# Substitutions in a minibinder against 3-deoxy-manno-octulosonate cytidylyltransferase

The target was 3-deoxy-manno-octulosonate cytidylyltransferase from Pseudomonadota.

Target sequence: MTAALVIIPARLAATRLPRKPLADIGGKPMIVRVLDQARNADIGPVTVACDNQDVADAVRDHGGNAVMTDPDHASGSDRIQEAAERVDPDGKFDYILNVQGDVPLIEPEAIRAAFAPLSIAEVSIGTIMTELRDLEFRDNPNFVKAVTTPNGQGHHRALYFTRATAPHGDGPLFHHIGIYAYRRGALAKFVQMPPSPLEMREKLEQLRALEAGMRIDVSIIDSAPMDVNTPEDLERARAAYQTS

Starting binder: EELSEEERREIEAAKMEALRALESDASLEVLEAALRRATRHRRRLMARAARTGYVVGSGDYGSDGDYDLDDVTAFYRNLKRRIKKVRRALAER

Predicted complex (target, then binder):
Amino acid sequence: MTAALVIIPARLAATRLPRKPLADIGGKPMIVRVLDQARNADIGPVTVACDNQDVADAVRDHGGNAVMTDPDHASGSDRIQEAAERVDPDGKFDYILNVQGDVPLIEPEAIRAAFAPLSIAEVSIGTIMTELRDLEFRDNPNFVKAVTTPNGQGHHRALYFTRATAPHGDGPLFHHIGIYAYRRGALAKFVQMPPSPLEMREKLEQLRALEAGMRIDVSIIDSAPMDVNTPEDLERARAAYQTS
Amino acid sequence: EELSEEERREIEAAKMEALRALESDASLEVLEAALRRATRHRRRLMARAARTGYVVGSGDYGSDGDYDLDDVTAFYRNLKRRIKKVRRALAER
Repeated sequence: MTAALVIIPARLAATRLPRKPLADIGGKPMIVRVLDQARNADIGPVTVACDNQDVADAVRDHGGNAVMTDPDHASGSDRIQEAAERVDPDGKFDYILNVQGDVPLIEPEAIRAAFAPLSIAEVSIGTIMTELRDLEFRDNPNFVKAVTTPNGQGHHRALYFTRATAPHGDGPLFHHIGIYAYRRGALAKFVQMPPSPLEMREKLEQLRALEAGMRIDVSIIDSAPMDVNTPEDLERARAAYQTS
Repeated sequence: EELSEEERREIEAAKMEALRALESDASLEVLEAALRRATRHRRRLMARAARTGYVVGSGDYGSDGDYDLDDVTAFYRNLKRRIKKVRRALAER
């Protein structure tokens, strides 16, 4: 079985939380917390793809690998493609994972779950979802809904993603979590395509893949990892690490 | 601070022009026109982002205009890449 290359994109500048990847969480930068969790998934080597030397230095000071990428990339997907090319120019890794740099509480099992659907040869992209049980959030457009069907092999095939409440009718809603596993060629194809109409309408990058006919399958996980975007989020993450 | 409805329509039209050009065997002239329009809107959106602190591709969305900057930047890069390829092909004829 071919190991995966796990890439964590990190940008220093953030509107709501300046120098976000370097924010301290229990004595380590947030990006290092994410790096540690990705290593614990034990699916392959982990590299941080960053746009600033301070982030690269912090990662390396904690024994991690980092690669500098173009600061002007329009998306995290572009950044991880560049990082993959720099880290693995000979194409030794058939699979690339994109793990967000702002999820310091991500469970290793969630990372493995994003990778698992790629065991099916026809699947180009693996990702994850969790049942949305809190009725307060069912109509919230920031909780992206995955519309899926069972694939007969323990995962689900994605039919659509939307910020609307979907599907209609009785039944569970599933919250898509933006952690992705790509076949190497699928990532390359994805980043070479321009934004697609539904991608732009919904503000959902993964729709480009669906519009191009690329198959996305989705694993179910128990709960969404908390992402850190605001000072309030950061304090919640700090508190969680203090009790663990 | 919000983009006007007219501005949003102009930006949407620019995105669609770029997309149509990229999906076809568009001439260098058509590609360059799309690039000029994308560049103009990118500059406008960059100036707005500077006032609000948004960084292209950060994922730190604060308004719809931030997504427009990301989209327009992606079209700008795609158009430049295609124009370079077409110019190289024409030079080799």

All structures and changes in binding described here were predicted by computation, and none was measured.

## 1. Leu19Met/Tyr67His

Following Leu19Met/Tyr67His, the complex was predicted to be about as stable as before, so the starting design remained the parent, the best design so far. In binder helix 1, Met19 kept leucine's contact with target Pro197 but lost Pro194. In helix 3, His67 lay against target Lys203, as tyrosine had. Gains and losses elsewhere may have cancelled out.

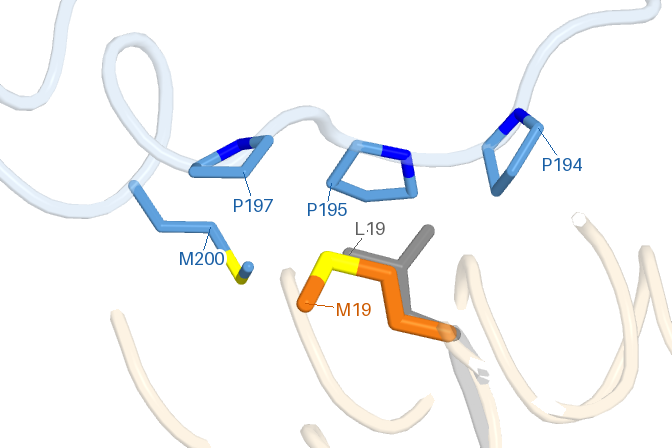
Leu19Met, with the old side chain gray, the new one orange, and target residues including Pro194 and Pro197 blue. These views use one predicted model apiece and draw its polar contacts as dashes; only those that persist from model to model count as bonds in the text.

## 2. Leu22Phe/Arg77Lys/Asn78Asp

With Leu22Phe/Arg77Lys/Asn78Asp, modelled binding dropped sharply. In the parent, Leu22 and Asn78 rested on target Pro194, while Arg77 formed a salt bridge with target Asp70 and a hydrogen bond to the Asp72 backbone. The variant could not be placed reliably, leaving the cause unresolved.

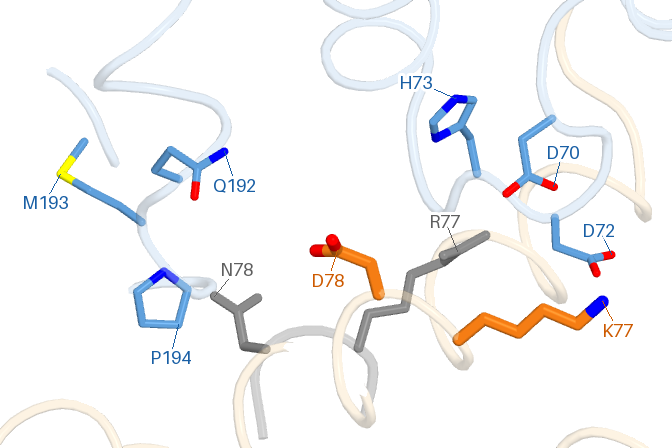
Asn78Asp and Arg77Lys overlaid on the parent's pose, near target Asp70, Asp72 and Pro194.

## 3. Val56Thr/Arg81Tyr

Val56Thr/Arg81Tyr was predicted to be a severe impairment. The parent's loop residue Val56 had bonded through its backbone to target Arg11, and its Arg81 had hydrogen-bonded to target Gln192. Tyrosine may have been a poor substitute for flexible arginine, but no dependable structure emerged to show this.

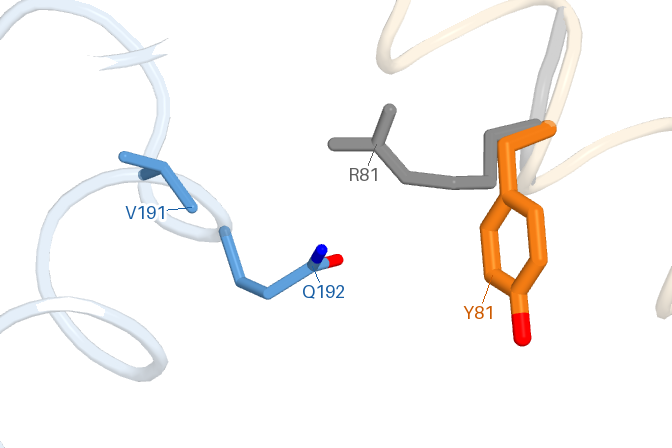
Arg81Tyr overlaid on the parent's pose, beside target Val191 and Gln192.

## 4. Asp68Glu/Asp70Trp

With Asp68Glu/Asp70Trp, computed binding deteriorated relative to the parent. Binder Asp68 had made no consistent contact, and binder Asp70 had only grazed target Ala74. These contacts did not explain the loss, and the variant's placement was uncertain.

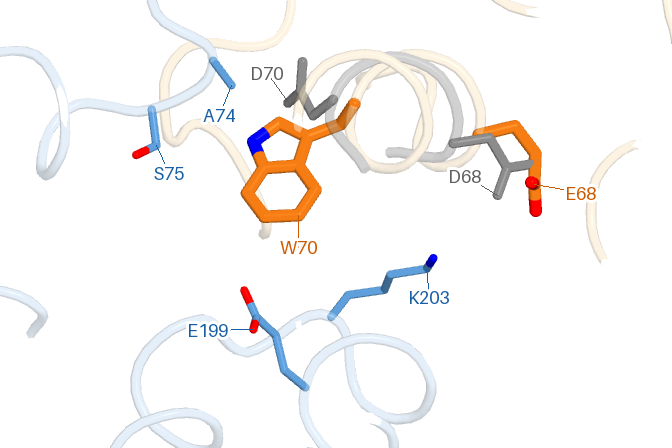
Asp70Trp and Asp68Glu, with target Ala74, Ser75, Glu199 and Lys203.

## 5. Tyr67Leu/Asp68Glu

Set against the parent, Tyr67Leu/Asp68Glu was far inferior in predicted binding. It gave no trustworthy pose. Tyrosine and histidine at binder position 67 had both lain against target Lys203, suggesting that a flat ring suited the lysine chain. However, Asp68Glu, shared with variant 4, could also have been responsible.

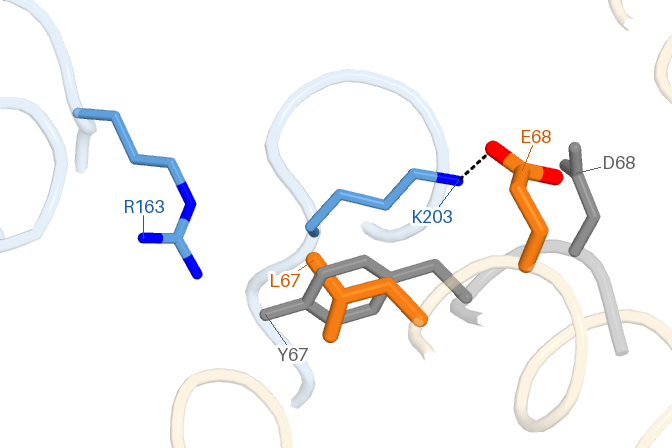
Tyr67Leu and Asp68Glu, with target Arg163 and Lys203.

## 6. Phe75Val/Asn78Gln

Following Phe75Val/Asn78Gln, the modelled complex was much less stable, and its geometry was unclear. The parent's Phe75 had covered target Pro194, Pro195 and Met200. Valine was probably too short to span this nonpolar patch, although its effect was not isolated.

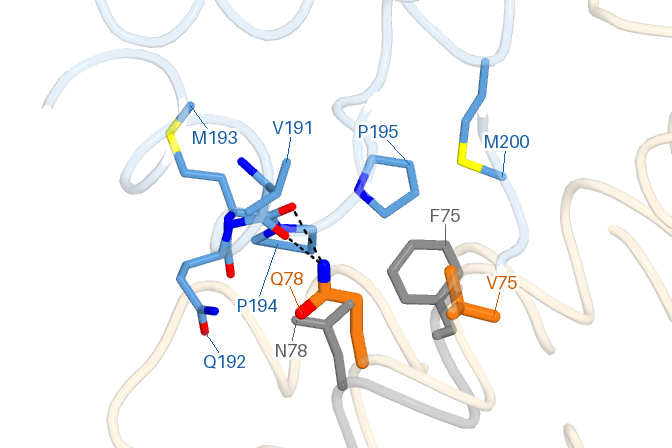
Asn78Gln and Phe75Val, with target Met193, Pro194, Pro195 and Met200.

## 7. Arg77Leu/Asn78Gln

When Arg77Leu/Asn78Gln was tried, predicted binding rose, and this variant became the parent. Binder Leu77 gave up arginine's salt bridge and hydrogen bond, merely brushing target Asp72. The longer Gln78 stayed on target Pro194 and reached the Met193 backbone with a hydrogen bond, while binder Asp64 gained a salt bridge to target Arg16. The result also pointed to Phe75Val as the likelier problem in variant 6.

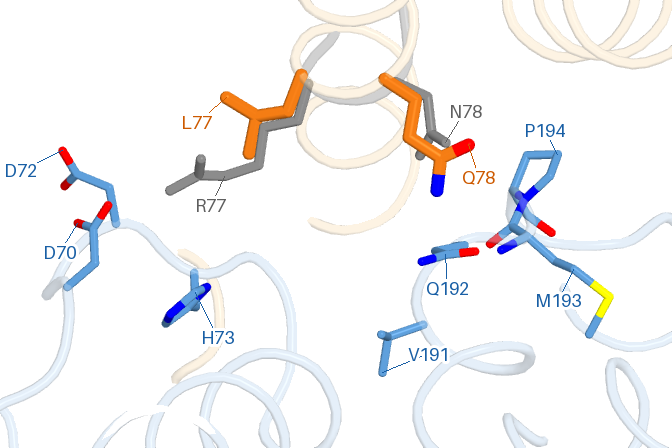
Asn78Gln and Arg77Leu, with target Asp70, Asp72, Met193 and Pro194.

## 8. Asp71Phe/Ala74Ser

Asp71Phe/Ala74Ser was a predicted improvement and was carried forward. Binder Asp71 had touched only target Met200, whereas Phe71 spread across Pro195, Glu199 and Met200. Binder Ser74 kept alanine's contact with target Pro195. The ring plausibly buried more surface while removing a negative charge near target Glu199, though neither substitution was tested alone.

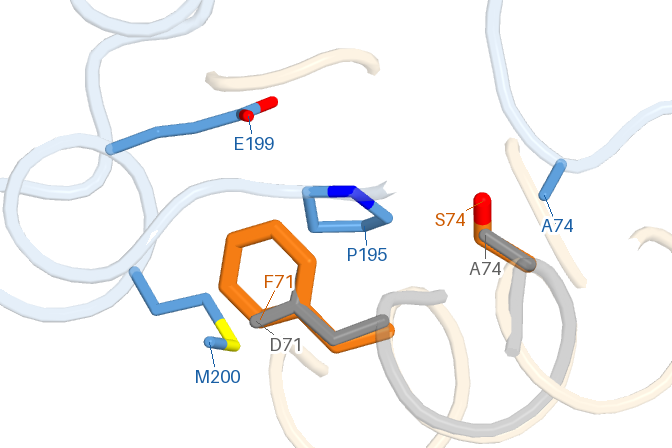
Asp71Phe and Ala74Ser, with target Pro195, Glu199 and Met200.

## 9. Lys15Ala/Asp64Ala

With Lys15Ala/Asp64Ala, computed binding fell far below the parent's. Binder Lys15 had leaned on target Met200, and binder Asp64 had paired with target Arg16. Alanine offered neither the reach nor the charge, a plausible explanation in the absence of a reliable structure.

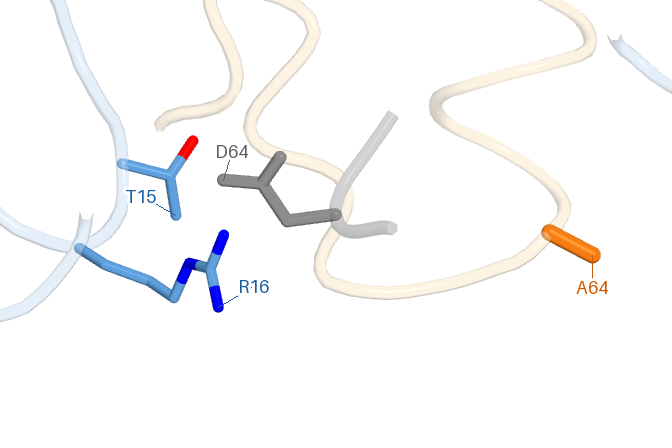
Asp64Ala overlaid on the parent's pose, near target Thr15 and Arg16.

## 10. Val56Pro/Phe71Tyr/Ser74Ala

Val56Pro/Phe71Tyr/Ser74Ala was essentially indistinguishable from the parent in predicted binding and was not kept. Binder Pro56 preserved the backbone bond to target Arg11, Tyr71 covered the same residues as phenylalanine, and binder Ala74 still met target Pro195. Each replacement seemed to do its predecessor's job, although polar contacts rearranged elsewhere.

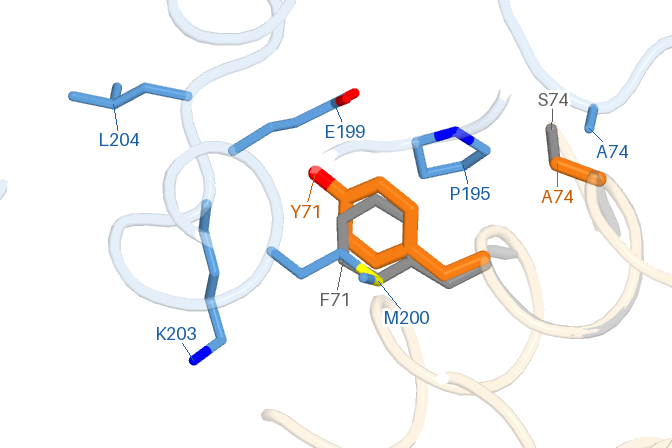
Phe71Tyr and Ser74Ala, with target Pro195, Glu199, Met200 and Lys203.

## 11. Leu22Met/Tyr54Asn/Val56Thr

Following Leu22Met/Tyr54Asn/Val56Thr, the complex was predicted to be less stable. Binder Met22 still met target Pro194, Asn54 grazed target Thr15 as tyrosine had, and Thr56 kept the backbone bond to target Arg11. Hydrogen bonds from binder Asp60 and Tyr61 disappeared, but variant 10 had lost these without penalty, so the contacts left the decline unexplained.

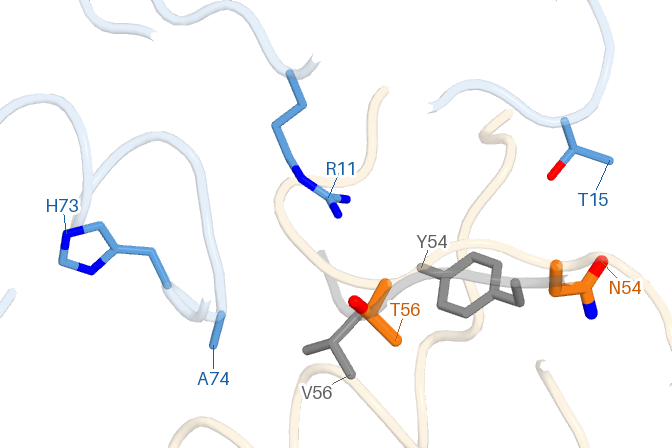
Val56Thr and Tyr54Asn, with target Arg11 and Thr15.

## 12. Leu22Phe/Phe75Met/Gln78Arg

With Leu22Phe/Phe75Met/Gln78Arg, modelled binding dropped steeply. Binder Phe22 stayed on target Pro194, but Met75 only skimmed target Pro195, losing phenylalanine's broad coverage. Binder Arg78 retained glutamine's hydrogen bonds to the target backbone at Val191 and Met193, yet brought positive charge close to target Arg208. Both lost packing and repulsion may have contributed.

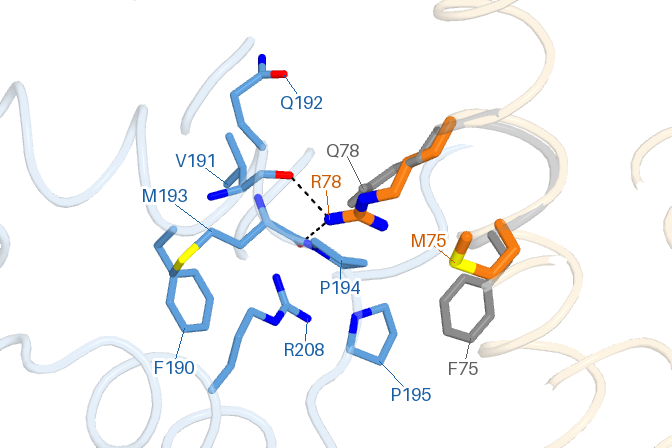
Gln78Arg and Phe75Met, with target Val191, Met193, Pro195 and Arg208.

## 13. Glu12Tyr/Val56Pro/Gln78Met

Glu12Tyr/Val56Pro/Gln78Met was a computed improvement and became the parent. Binder Met78 exchanged glutamine's hydrogen bonds for packing against target Met193, while staying on Pro194. Binder Pro56 kept the bond to target Arg11, and its loop neighbours Gly53, Val55 and Gly57 gained backbone bonds to target Thr15 or Arg11. Proline may have stiffened the loop, though it had brought no net gain in variant 10. Binder Tyr12, like glutamate, made no persistent contact, and no single substitution could be credited.

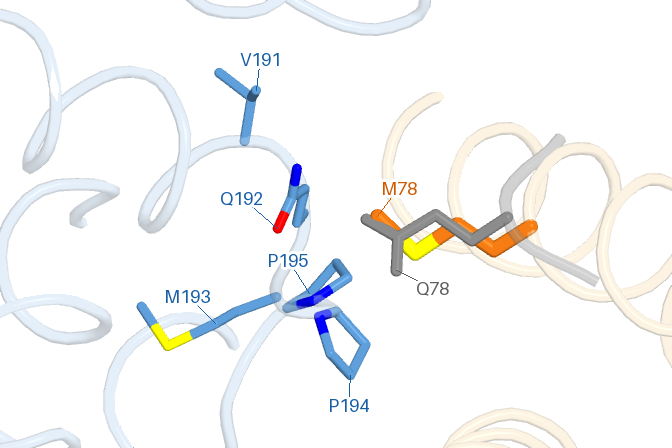
Gln78Met, with target Met193, Pro194 and Pro195.

## 14. Phe71Trp/Phe75Lys

With Phe71Trp/Phe75Lys, predicted binding deteriorated greatly, and no clear binding arrangement emerged. Both parent phenylalanines had covered target Pro195 and Met200. Lysine would have put a charge on this nonpolar surface, and the larger tryptophan may have crowded it.

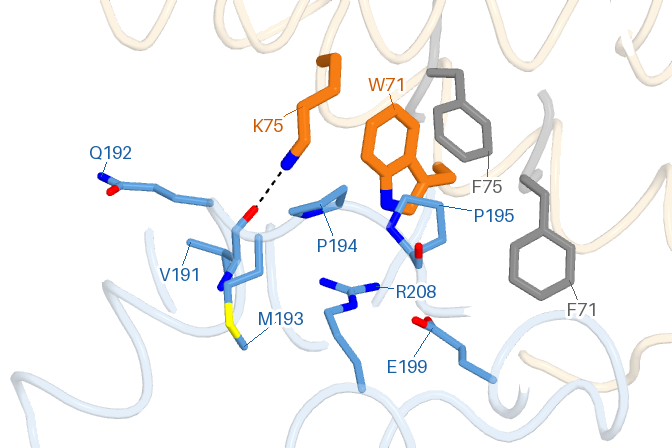
Phe71Trp and Phe75Lys, with target Pro194, Pro195, Glu199 and Arg208.

## 15. Leu22Arg/Ser74Ala

Compared with the parent, Leu22Arg/Ser74Ala was far inferior in computed binding. Its pose was unreliable. Alanine at binder position 74 had earlier sat against target Pro195 just as serine did, so the likelier cause was charged arginine replacing the leucine on target Pro194.

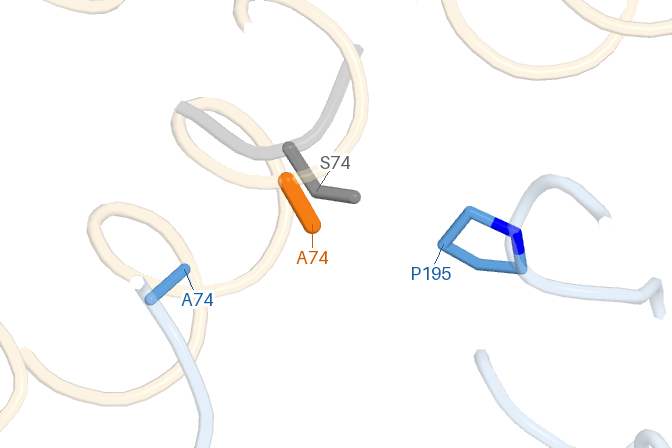
Ser74Ala, with target Ala74 and Pro195.

## 16. Ser58Tyr/Phe71Tyr/Phe75Asp

Following Ser58Tyr/Phe71Tyr/Phe75Asp, the modelled complex was much less stable. Binder Tyr58 reached target Ser75, whereas serine had grazed Arg11 and Ala13, and Tyr71 added a hydrogen bond to target Glu199. However, binder Asp75 scarcely reached target Pro195, the binder shifted, and the loop bonds gained in variant 13 vanished. Replacing the Phe75 ring with a small, charged group probably outweighed the new contacts.

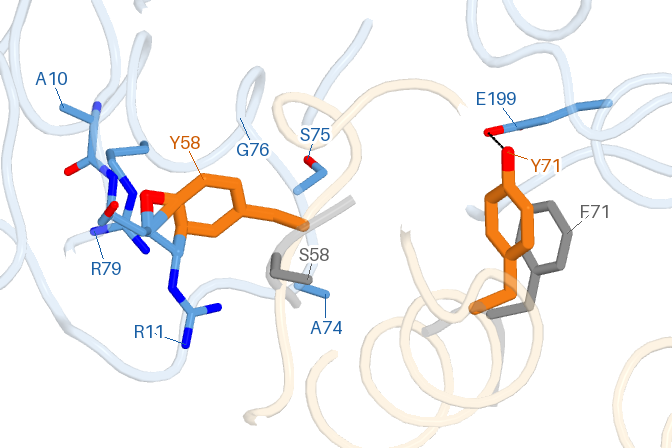
Phe71Tyr and Ser58Tyr, with target Arg11, Ser75 and Glu199.

## What the target wanted from a binder

Variant 13 was the best design, with far better predicted binding than the start and a confidently modelled interface. It carried Glu12Tyr/Val56Pro/Asp71Phe/Ala74Ser/Arg77Leu/Asn78Met.

Final binder: EELSEEERREIYAAKMEALRALESDASLEVLEAALRRATRHRRRLMARAARTGYVPGSGDYGSDGDYDLDFVTSFYLMLKRRIKKVRRALAER

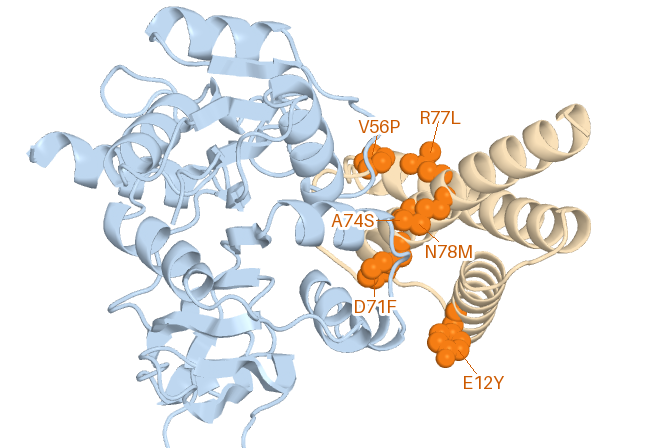
The final complex, with the target pale blue, the binder pale orange, and side chains that differ from the start as orange spheres.

The predictions favored nonpolar coverage of target Met193, Pro194, Pro195, Pro197 and Met200. On the binder, this meant phenylalanine at 75, phenylalanine or tyrosine at 71, methionine or glutamine at 78, and a small residue at 74, supported by Leu19, Leu22 and the long chain of Lys15.

They also favored backbone hydrogen bonds from binder loop positions 53 to 57 to target Arg11 and Thr15, with proline or valine at 56. Acidic binder residues at 60 and 64 complemented target Arg16 and Lys203, and a ring at binder position 67 lay against that lysine.

The predictions disfavored every variant that replaced binder Phe75, put a charge at 22 or 78, introduced Thr56 or Glu68, or trimmed Lys15 and Asp64 together. Because substitutions always came in combination, each of these preferences remained an inference.